Our target was a bacterial arginine repressor, a protein that regulates the genes of arginine metabolism. The site was a largely hydrophobic patch of beta sheet, together with a strand at its edge and a neighbouring helix.

The target's sequence was: MRKTKVERLDALRKLLSEKEVGDQIEITKLLKDLGFKVTQATISRDLLELGAARVSIRPGVHRYQIISEKNTADIRRRLEIAFRDSVESVNMSGNLMLIRTNPGAAAGVAHAFDQYGFQDVVGTVAGDDTILAVCSDEESCTVLRNKLLPILGNRF

We began with this 72-residue minibinder: QSASLRALLNILKALQDLFPSDGGPDFKFPNPDEFKDPKSVFDAIEQFLDYAKKNGDFFFSFDLDKLRRLLQ

A model of the two together, with the target as the first chain:
Amino acid sequence: MRKTKVERLDALRKLLSEKEVGDQIEITKLLKDLGFKVTQATISRDLLELGAARVSIRPGVHRYQIISEKNTADIRRRLEIAFRDSVESVNMSGNLMLIRTNPGAAAGVAHAFDQYGFQDVVGTVAGDDTILAVCSDEESCTVLRNKLLPILGNRF
Amino acid sequence: QSASLRALLNILKALQDLFPSDGGPDFKFPNPDEFKDPKSVFDAIEQFLDYAKKNGDFFFSFDLDKLRRLLQ
């Protein structure tokens, strides 16, 4: 059975998270051992697509690391900073939450909000200074409000 | 109206309010009151999101699988 590009990228992402590998020839070999038919050129393009960079972890030792990968605590902190720095007010109407931001800040705040990945949220729309967060029902929106309240307090 | 239909209609109405009525000659907003089933509202939302992505001054992030669950 032929393996897909999606399966290859998932395997590569897992490999980079689990191993200290800084050599594309070694990465190519490891993926071949997993059953992927790949060349070093394919791996080089895959690394760029994943946003991976070769970083120094100690003198003379390098590894490829996905630069956009973040742990849960870092994602929570970025959400808190984005909201505290840029959100002016929040209003609710049914299953909708309207988040007002400083001019030009809505896209960045929405990005941090989406990266956090609230289960209560179906989607977001961001303009220049406004984010519409959409929940599946009013109860989900109230749950979202309660999760944001410690961050935003009096801006509700 | 079912709870699913109400939630989907709220989404569609909010999206229409965010988009200027005279901003796009190639897109007509449907009248939300004419929809009677959740699937037709979902299809309208999907069409709007496709239009807005192509023409957008807006950034969108929708989980269509979560949205589709409202149909079930």

Every structure and every outcome here came from computation, not measurement.

At the outset, the binder's strand, residues 59 to 63, paired backbone to backbone with the target's Ala126, Thr124 and Val122. Its first helix lay across the target's Val125, Leu132 and Val134, and its third reached Val122 and Ser136. At each step, a script made one or more swaps in the best design so far.

With the first step, I11L/S61Y/D63V, the binder was predicted to bind less strongly. Ile11 had rested on the target's Val134, Ser61 had hydrogen-bonded to its Asp114, and both Ser61 and Asp63 had taken part in the strand pairing. The variant could not be placed reliably, so we could not tell which swap mattered.

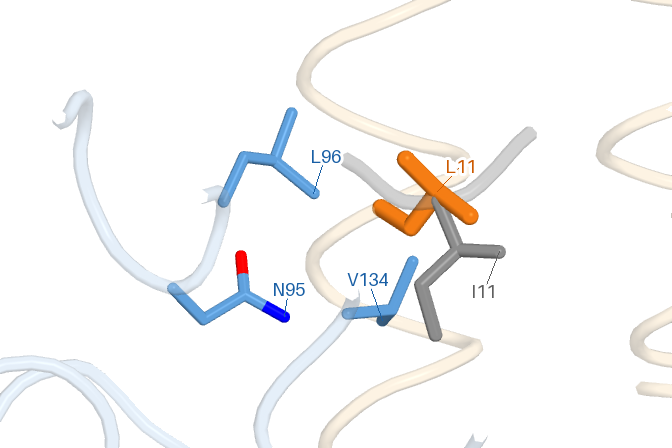
I11L is shown near the target's Asn95, Leu96 and Val134, with the old side chain gray, the new one orange and target residues blue. Here and below, any dashes link polar atoms that lie close in one sampled model; the text goes by what most predictions agree on, which may be fewer bonds.

A7R/D63Y/K66R was expected to weaken the complex. Ala7 had only grazed the target's Asn95 and Ser136, while Asp63 and Lys66 had bonded to its backbone at Val122 and Val121. All three replacements were bulkier, so crowding was plausible, but there was no dependable structure to check.

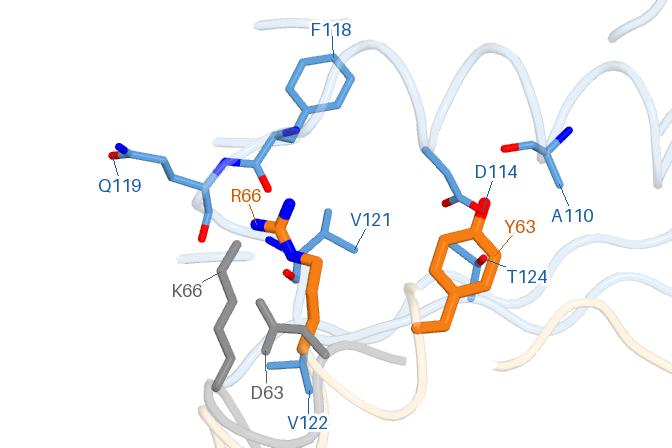
K66R and D63Y are laid onto the earlier pose, near the target's Gln119, Val121 and Val122.

With F62M, the starting design was roughly matched in predicted binding, and we kept the original. The binder's Phe62 had spread over the target's Val122 through Val125 and reached Val134. Methionine, hydrophobic but slimmer, touched only Val122 and Gly123, though here the smaller footprint carried no clear cost.

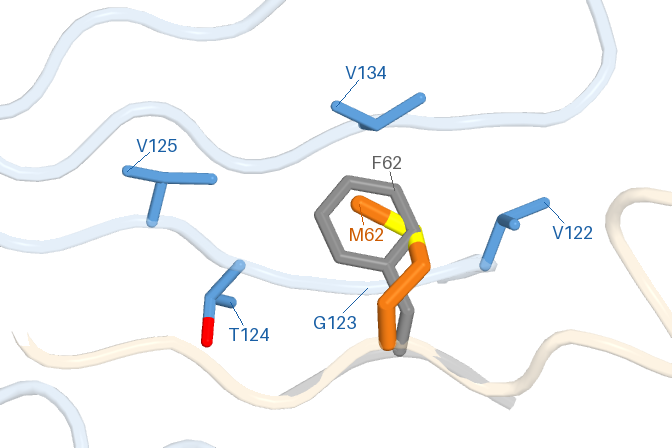
F62M is shown against the target's Val122 through Val125 and Val134.

Introducing L70M greatly increased the predicted affinity, and this became the best design so far. In the binder's third helix, methionine lay against the target's Ser136 just as leucine had, while nearby Lys66 gained a hydrogen bond to the target's backbone at Gln119. Perhaps the flexible, unbranched side chain let that helix settle more comfortably.

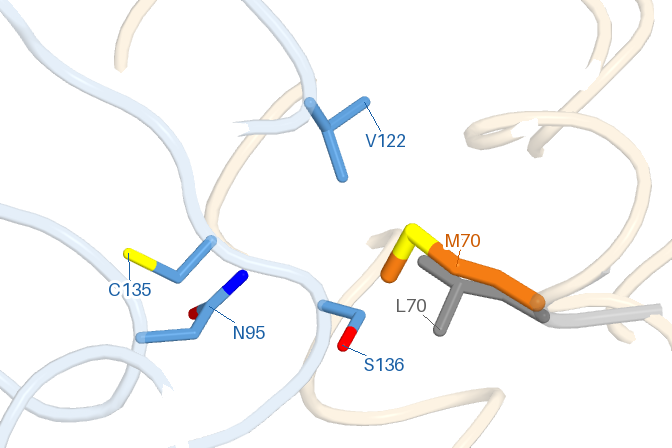
L70M is shown near the target's Val122, Cys135 and Ser136, with the old binder laid onto the new pose.

The A14S variant showed sharply reduced binding in the prediction. Ala14, in the first helix, had pressed its methyl group against the target's Leu132, and with serine no convincing complex emerged. A hydroxyl group is costly to bury without a partner, which may have been the trouble.

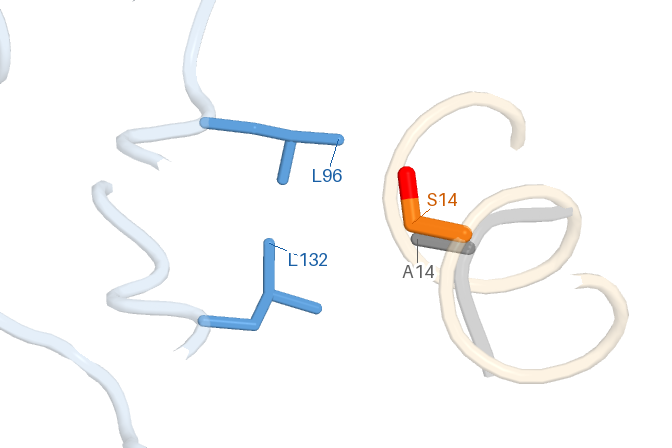
A14S is laid onto the earlier pose, beside the target's Leu96 and Leu132.

Against the best design so far, A7M likely lost on computed binding, and by a wide margin. The backbone of Ala7 had hydrogen-bonded to the target's Asn95, whereas methionine merely leaned on that residue. Trading a polar bond for greasy contact with an amide seemed a poor bargain.

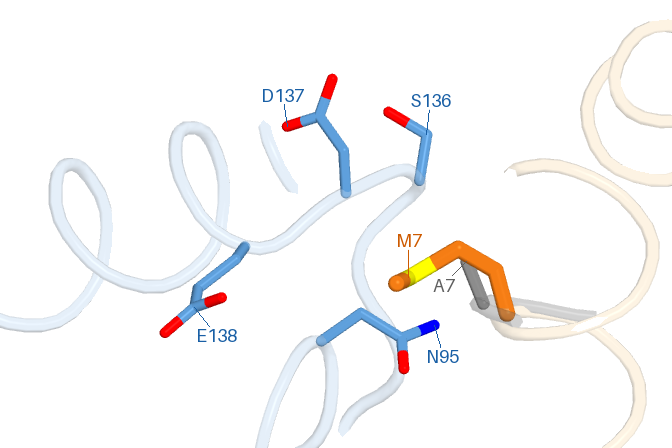
A7M is shown near the target's Asn95 and Ser136 through Glu138.

Edited by S61N, the binder was predicted to bind more strongly, and we carried this swap forward with L70M. In the Met70 design, Ser61 had held only its backbone pairing with the target's Thr124. Asparagine kept that and also touched and hydrogen-bonded to the target's Asp114, presumably because its longer side chain reached the carboxylate more easily.

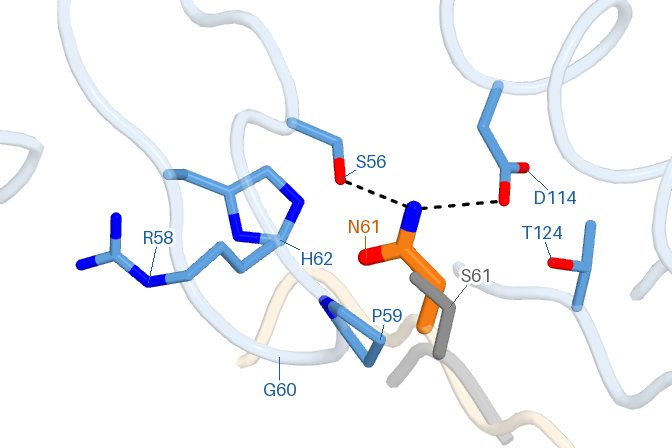
S61N is shown among target residues including Ser56, Asp114 and Thr124.

A7S/N61L/D63A was expected to weaken the complex severely. Leucine could not offer the hydrogen bond that Asn61 had given the target's Asp114. But the residues whose backbones bonded to the target's Asn95 and Val122 changed too, and without a trustworthy structure we could not divide the blame.

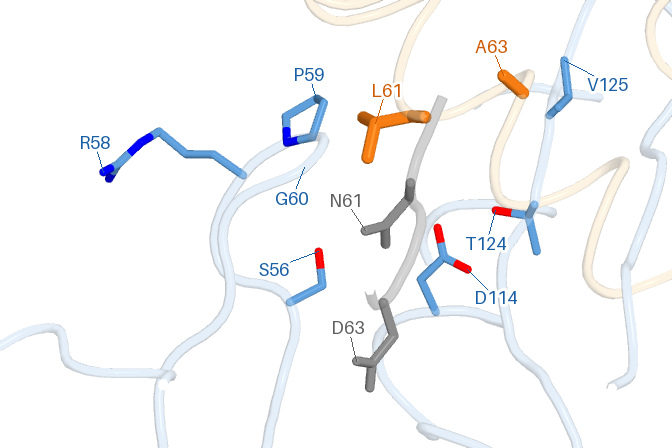
N61L and D63A are laid onto the earlier pose, near the target's Asp114, Thr124 and Val125.

F58H/D65P/K66N left the best design so far much the better binder in the prediction. His58 kept phenylalanine's contacts with the target's Val125 and Gly127 and added Ala126. The shorter Asn66, however, lost lysine's bonds to the target's backbone at Gln119 and Val121, and the binder's Phe62 came away from Val122. Position 65 made no lasting contact either way, though proline may have disturbed the third helix.

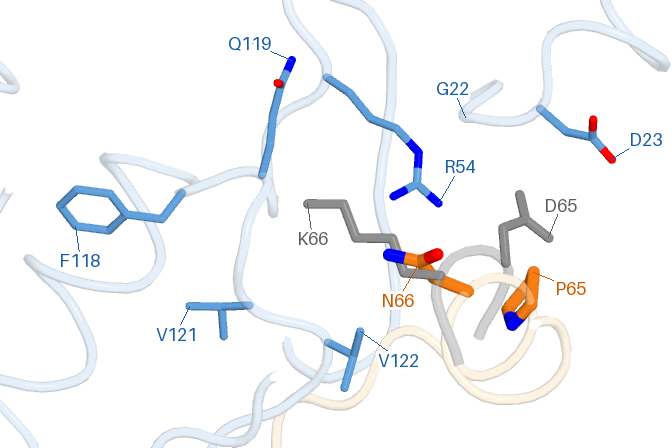
K66N and D65P are shown near the target's Gln119, Val121 and Val122.

Introducing N10Y/F58R/D63F greatly decreased the modelled affinity. Asn10 had bonded to the target's Asn95 and touched Leu96, Phe58 had covered its Val125 and Gly127, and Asp63 had paired with its Val122. Each swap changed the chemistry considerably, and the binder's placement became too uncertain to separate their effects.

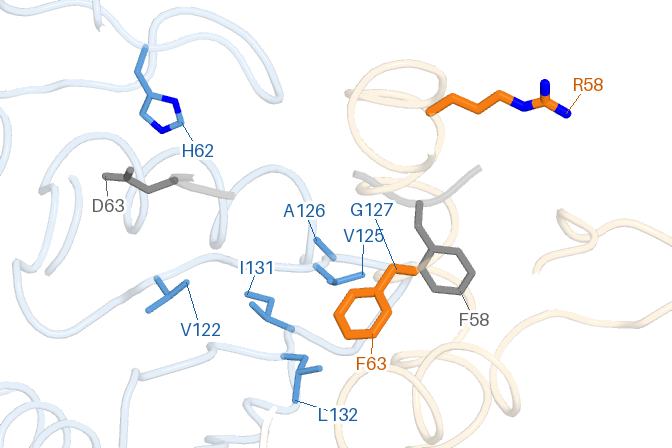
F58R and D63F are laid onto the earlier pose, near the target's Val122, Val125 and Gly127.

The D37E variant showed much poorer predicted binding. Asp37 sat in a binder loop with no consistent hold on the target, and glutamate kept its charge. Even so, no reliable complex came out, and the contacts did not explain why.

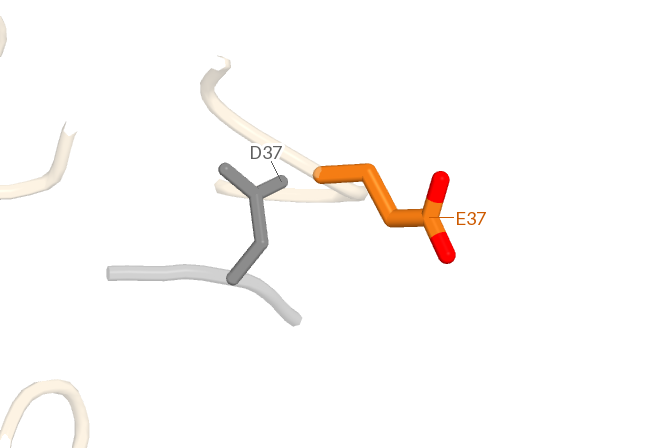
D37E is laid onto the earlier pose, with no target residue near enough to draw.

Against the best design so far, D22R likely tied on computed binding, and it was not kept. Neither side chain engaged the target from this loop, which fitted the indifference to reversing the charge. The binder's Asn61 picked up a bond to the target's Gly60 backbone, without evident benefit.

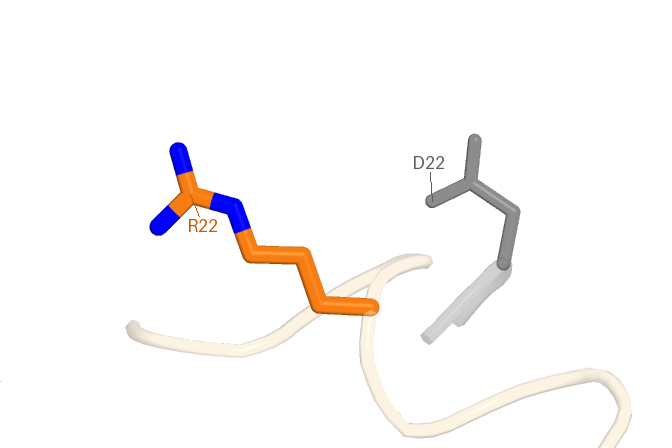
D22R is shown with the old binder laid onto the new pose and no target residue nearby.

With N10T, the binder was predicted to bind far less strongly. Threonine still touched the target's Leu96, but asparagine's hydrogen bond to the target's Asn95 vanished, as did the one from the binder's Ala7 backbone. Together with A7M, this suggested that Asn95 was an important polar anchor for the first helix.

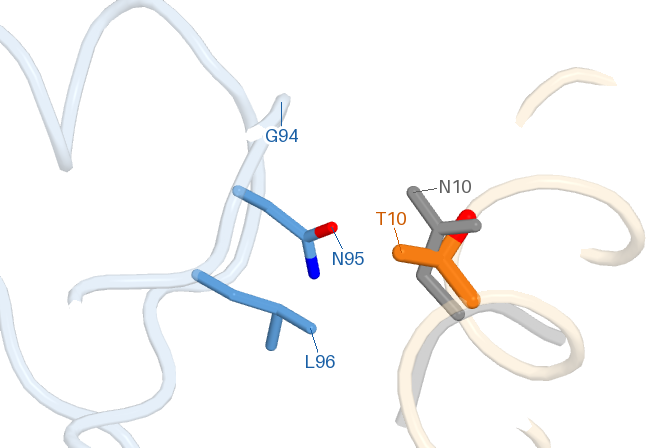
N10T is shown beside the target's Gly94, Asn95 and Leu96.

F62Y was expected to weaken the complex greatly. The Phe62 ring had sat among the target's Val122, Gly123, Val125 and Val134, and the tyrosine variant found no dependable placement. Since methionine had been tolerated earlier, the likely problem was forcing an extra hydroxyl into snug, nonpolar surroundings.

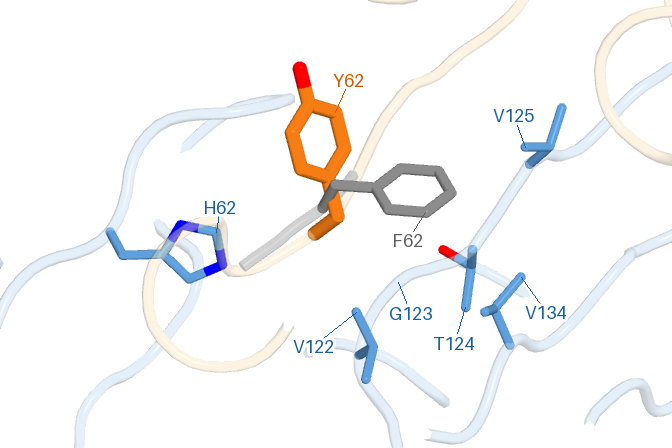
F62Y is laid onto the earlier pose, against the target's Val122, Val125 and Val134.

When D63V went ahead alone, the best design so far remained by far the better predicted binder. Asp63 had paired with the target's Val122 through its backbone, which valine could in principle do too, yet the variant could not be positioned with confidence. That contact did not explain the loss, but the aspartate side chain appeared to matter.

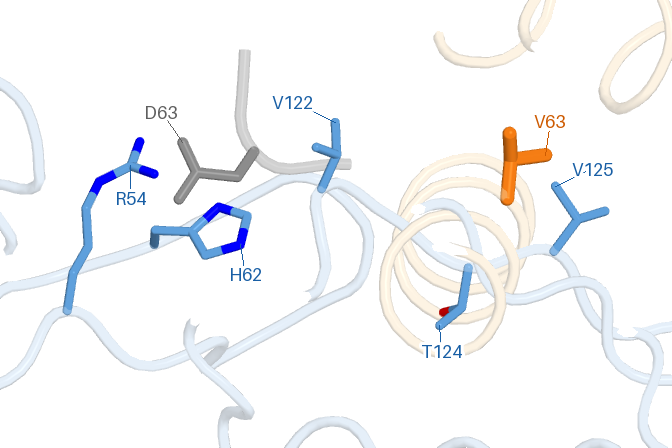
D63V is laid onto the earlier pose, near the target's Arg54, His62 and Val122.

Introducing N61Y decreased the predicted affinity. Tyrosine preserved the backbone pairing with the target's Thr124 but gave up both the contact and the hydrogen bond with Asp114. Its hydroxyl probably sat too far out to serve where the compact asparagine had.

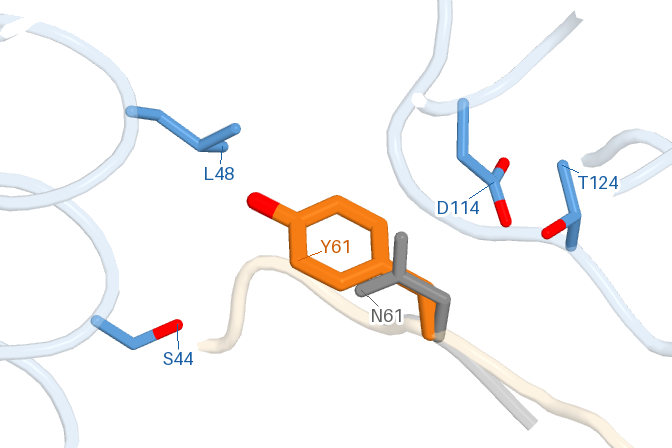
N61Y is shown near the target's Asp114 and Thr124, with the old binder laid onto the new pose.

The F62M variant, now made alongside Met70 and Asn61, showed reduced binding in the prediction. Methionine again reached the target's Val122 and Gly123 while leaving Val125 and Val134. The same swap had tied earlier, so the ring's broader coverage may have counted for more once the rest of the interface had improved.

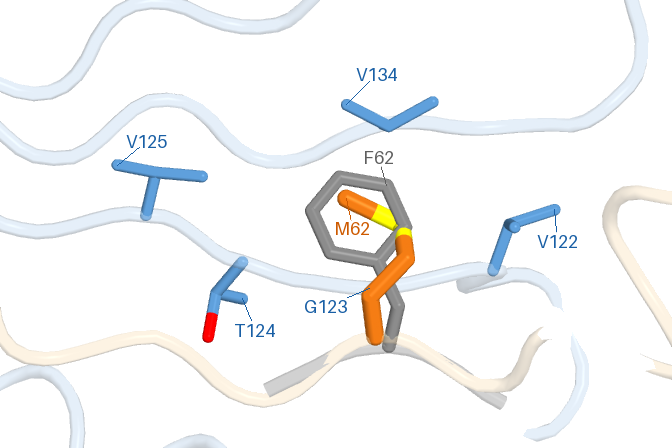
F62M is shown beside the target's Val122 through Val125 and Val134.

Against the best design so far, F27I/F59Y/F62M likely lost heavily on computed binding. Phe59 had been contributing only backbone pairing with the target's Ala126. Tyr59 kept that, nestled against Ala126 and the target helix at Ala107, Ala110, His111 and Asp114, and hydrogen-bonded to Asp114. The binder's Leu15 and Leu18 gained contacts too. However, Met62 again covered less, Phe58 left the target's Val125, and Lys66 lost its bond to Val121. Position 27 had no regular contact with the target, though it might have affected the fold. No single swap could be blamed.

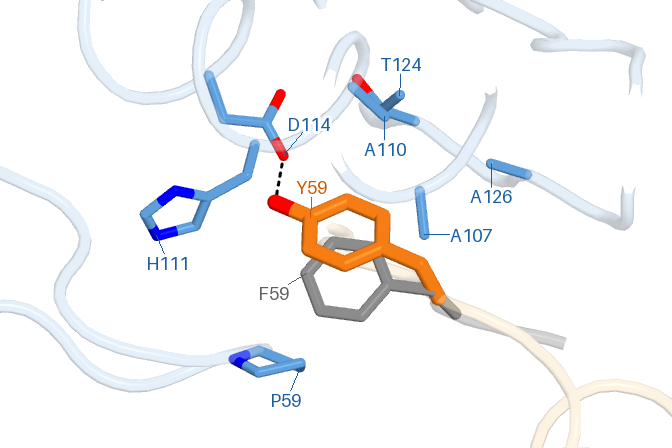
F59Y is shown with the target's Ala107, Ala110, His111, Asp114 and Ala126.

Edited by P30V/D57K/F59Y, the binder was predicted to bind far more strongly, and all three swaps were kept. Tyr59 again lay along the target helix and bonded to Asp114, this time with Phe62 in place. The binder's Phe19 gained contact with the target's Val125 and Ala126, while Leu18 exchanged Val125 for Thr130. Tyrosine was the tempting explanation, since loop positions 30 and 57 made no persistent contact before or after, but it was never tested alone, and those swaps could have helped indirectly.

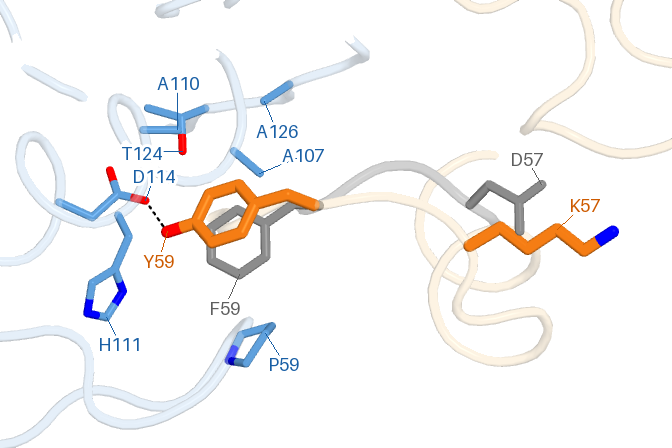
F59Y and D57K are shown with the target's Ala107, Ala110, His111, Asp114 and Ala126.

That gave us the best design overall, P30V/D57K/F59Y/S61N/L70M, predicted to bind far better than the start, with a confidently modelled interface.

Its sequence was: QSASLRALLNILKALQDLFPSDGGPDFKFVNPDEFKDPKSVFDAIEQFLDYAKKNGKFYFNFDLDKLRRMLQ

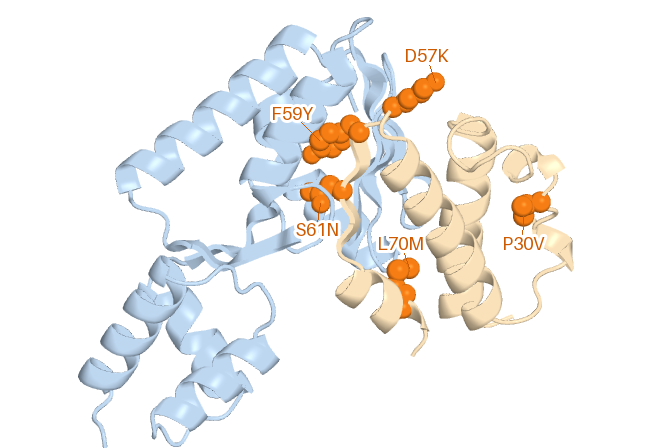
The whole final complex is shown with the target pale blue, the binder pale orange and the side chains changed from the start as orange spheres.

So what did this target want from a binder? The predictions favored a strand paired with its Val122, Thr124 and Ala126, with hydrogen-bond donors facing its Asp114: tyrosine at binder position 59, supported only in combination, and asparagine at 61. They favored phenylalanine at 62, spread over the target's valines, and aspartate at 63. In the final model that aspartate formed a salt bridge with the target's Arg54, one possible reason why every variant replacing it fared worse.

Around the strand, the predictions favored small alanines at binder positions 7 and 14, and asparagine at 10 to hold the target's Asn95, while Ile11, Leu18 and Phe19 covered the hydrophobic sheet. In the third helix they favored methionine at 70, with Lys66 retained to reach the target's backbone. They argued against hydroxyl groups at the nonpolar contacts of 14 and 62, against bulky side chains at 7 and 61, and against assuming that a mild swap away from the interface, as at 37, would be harmless.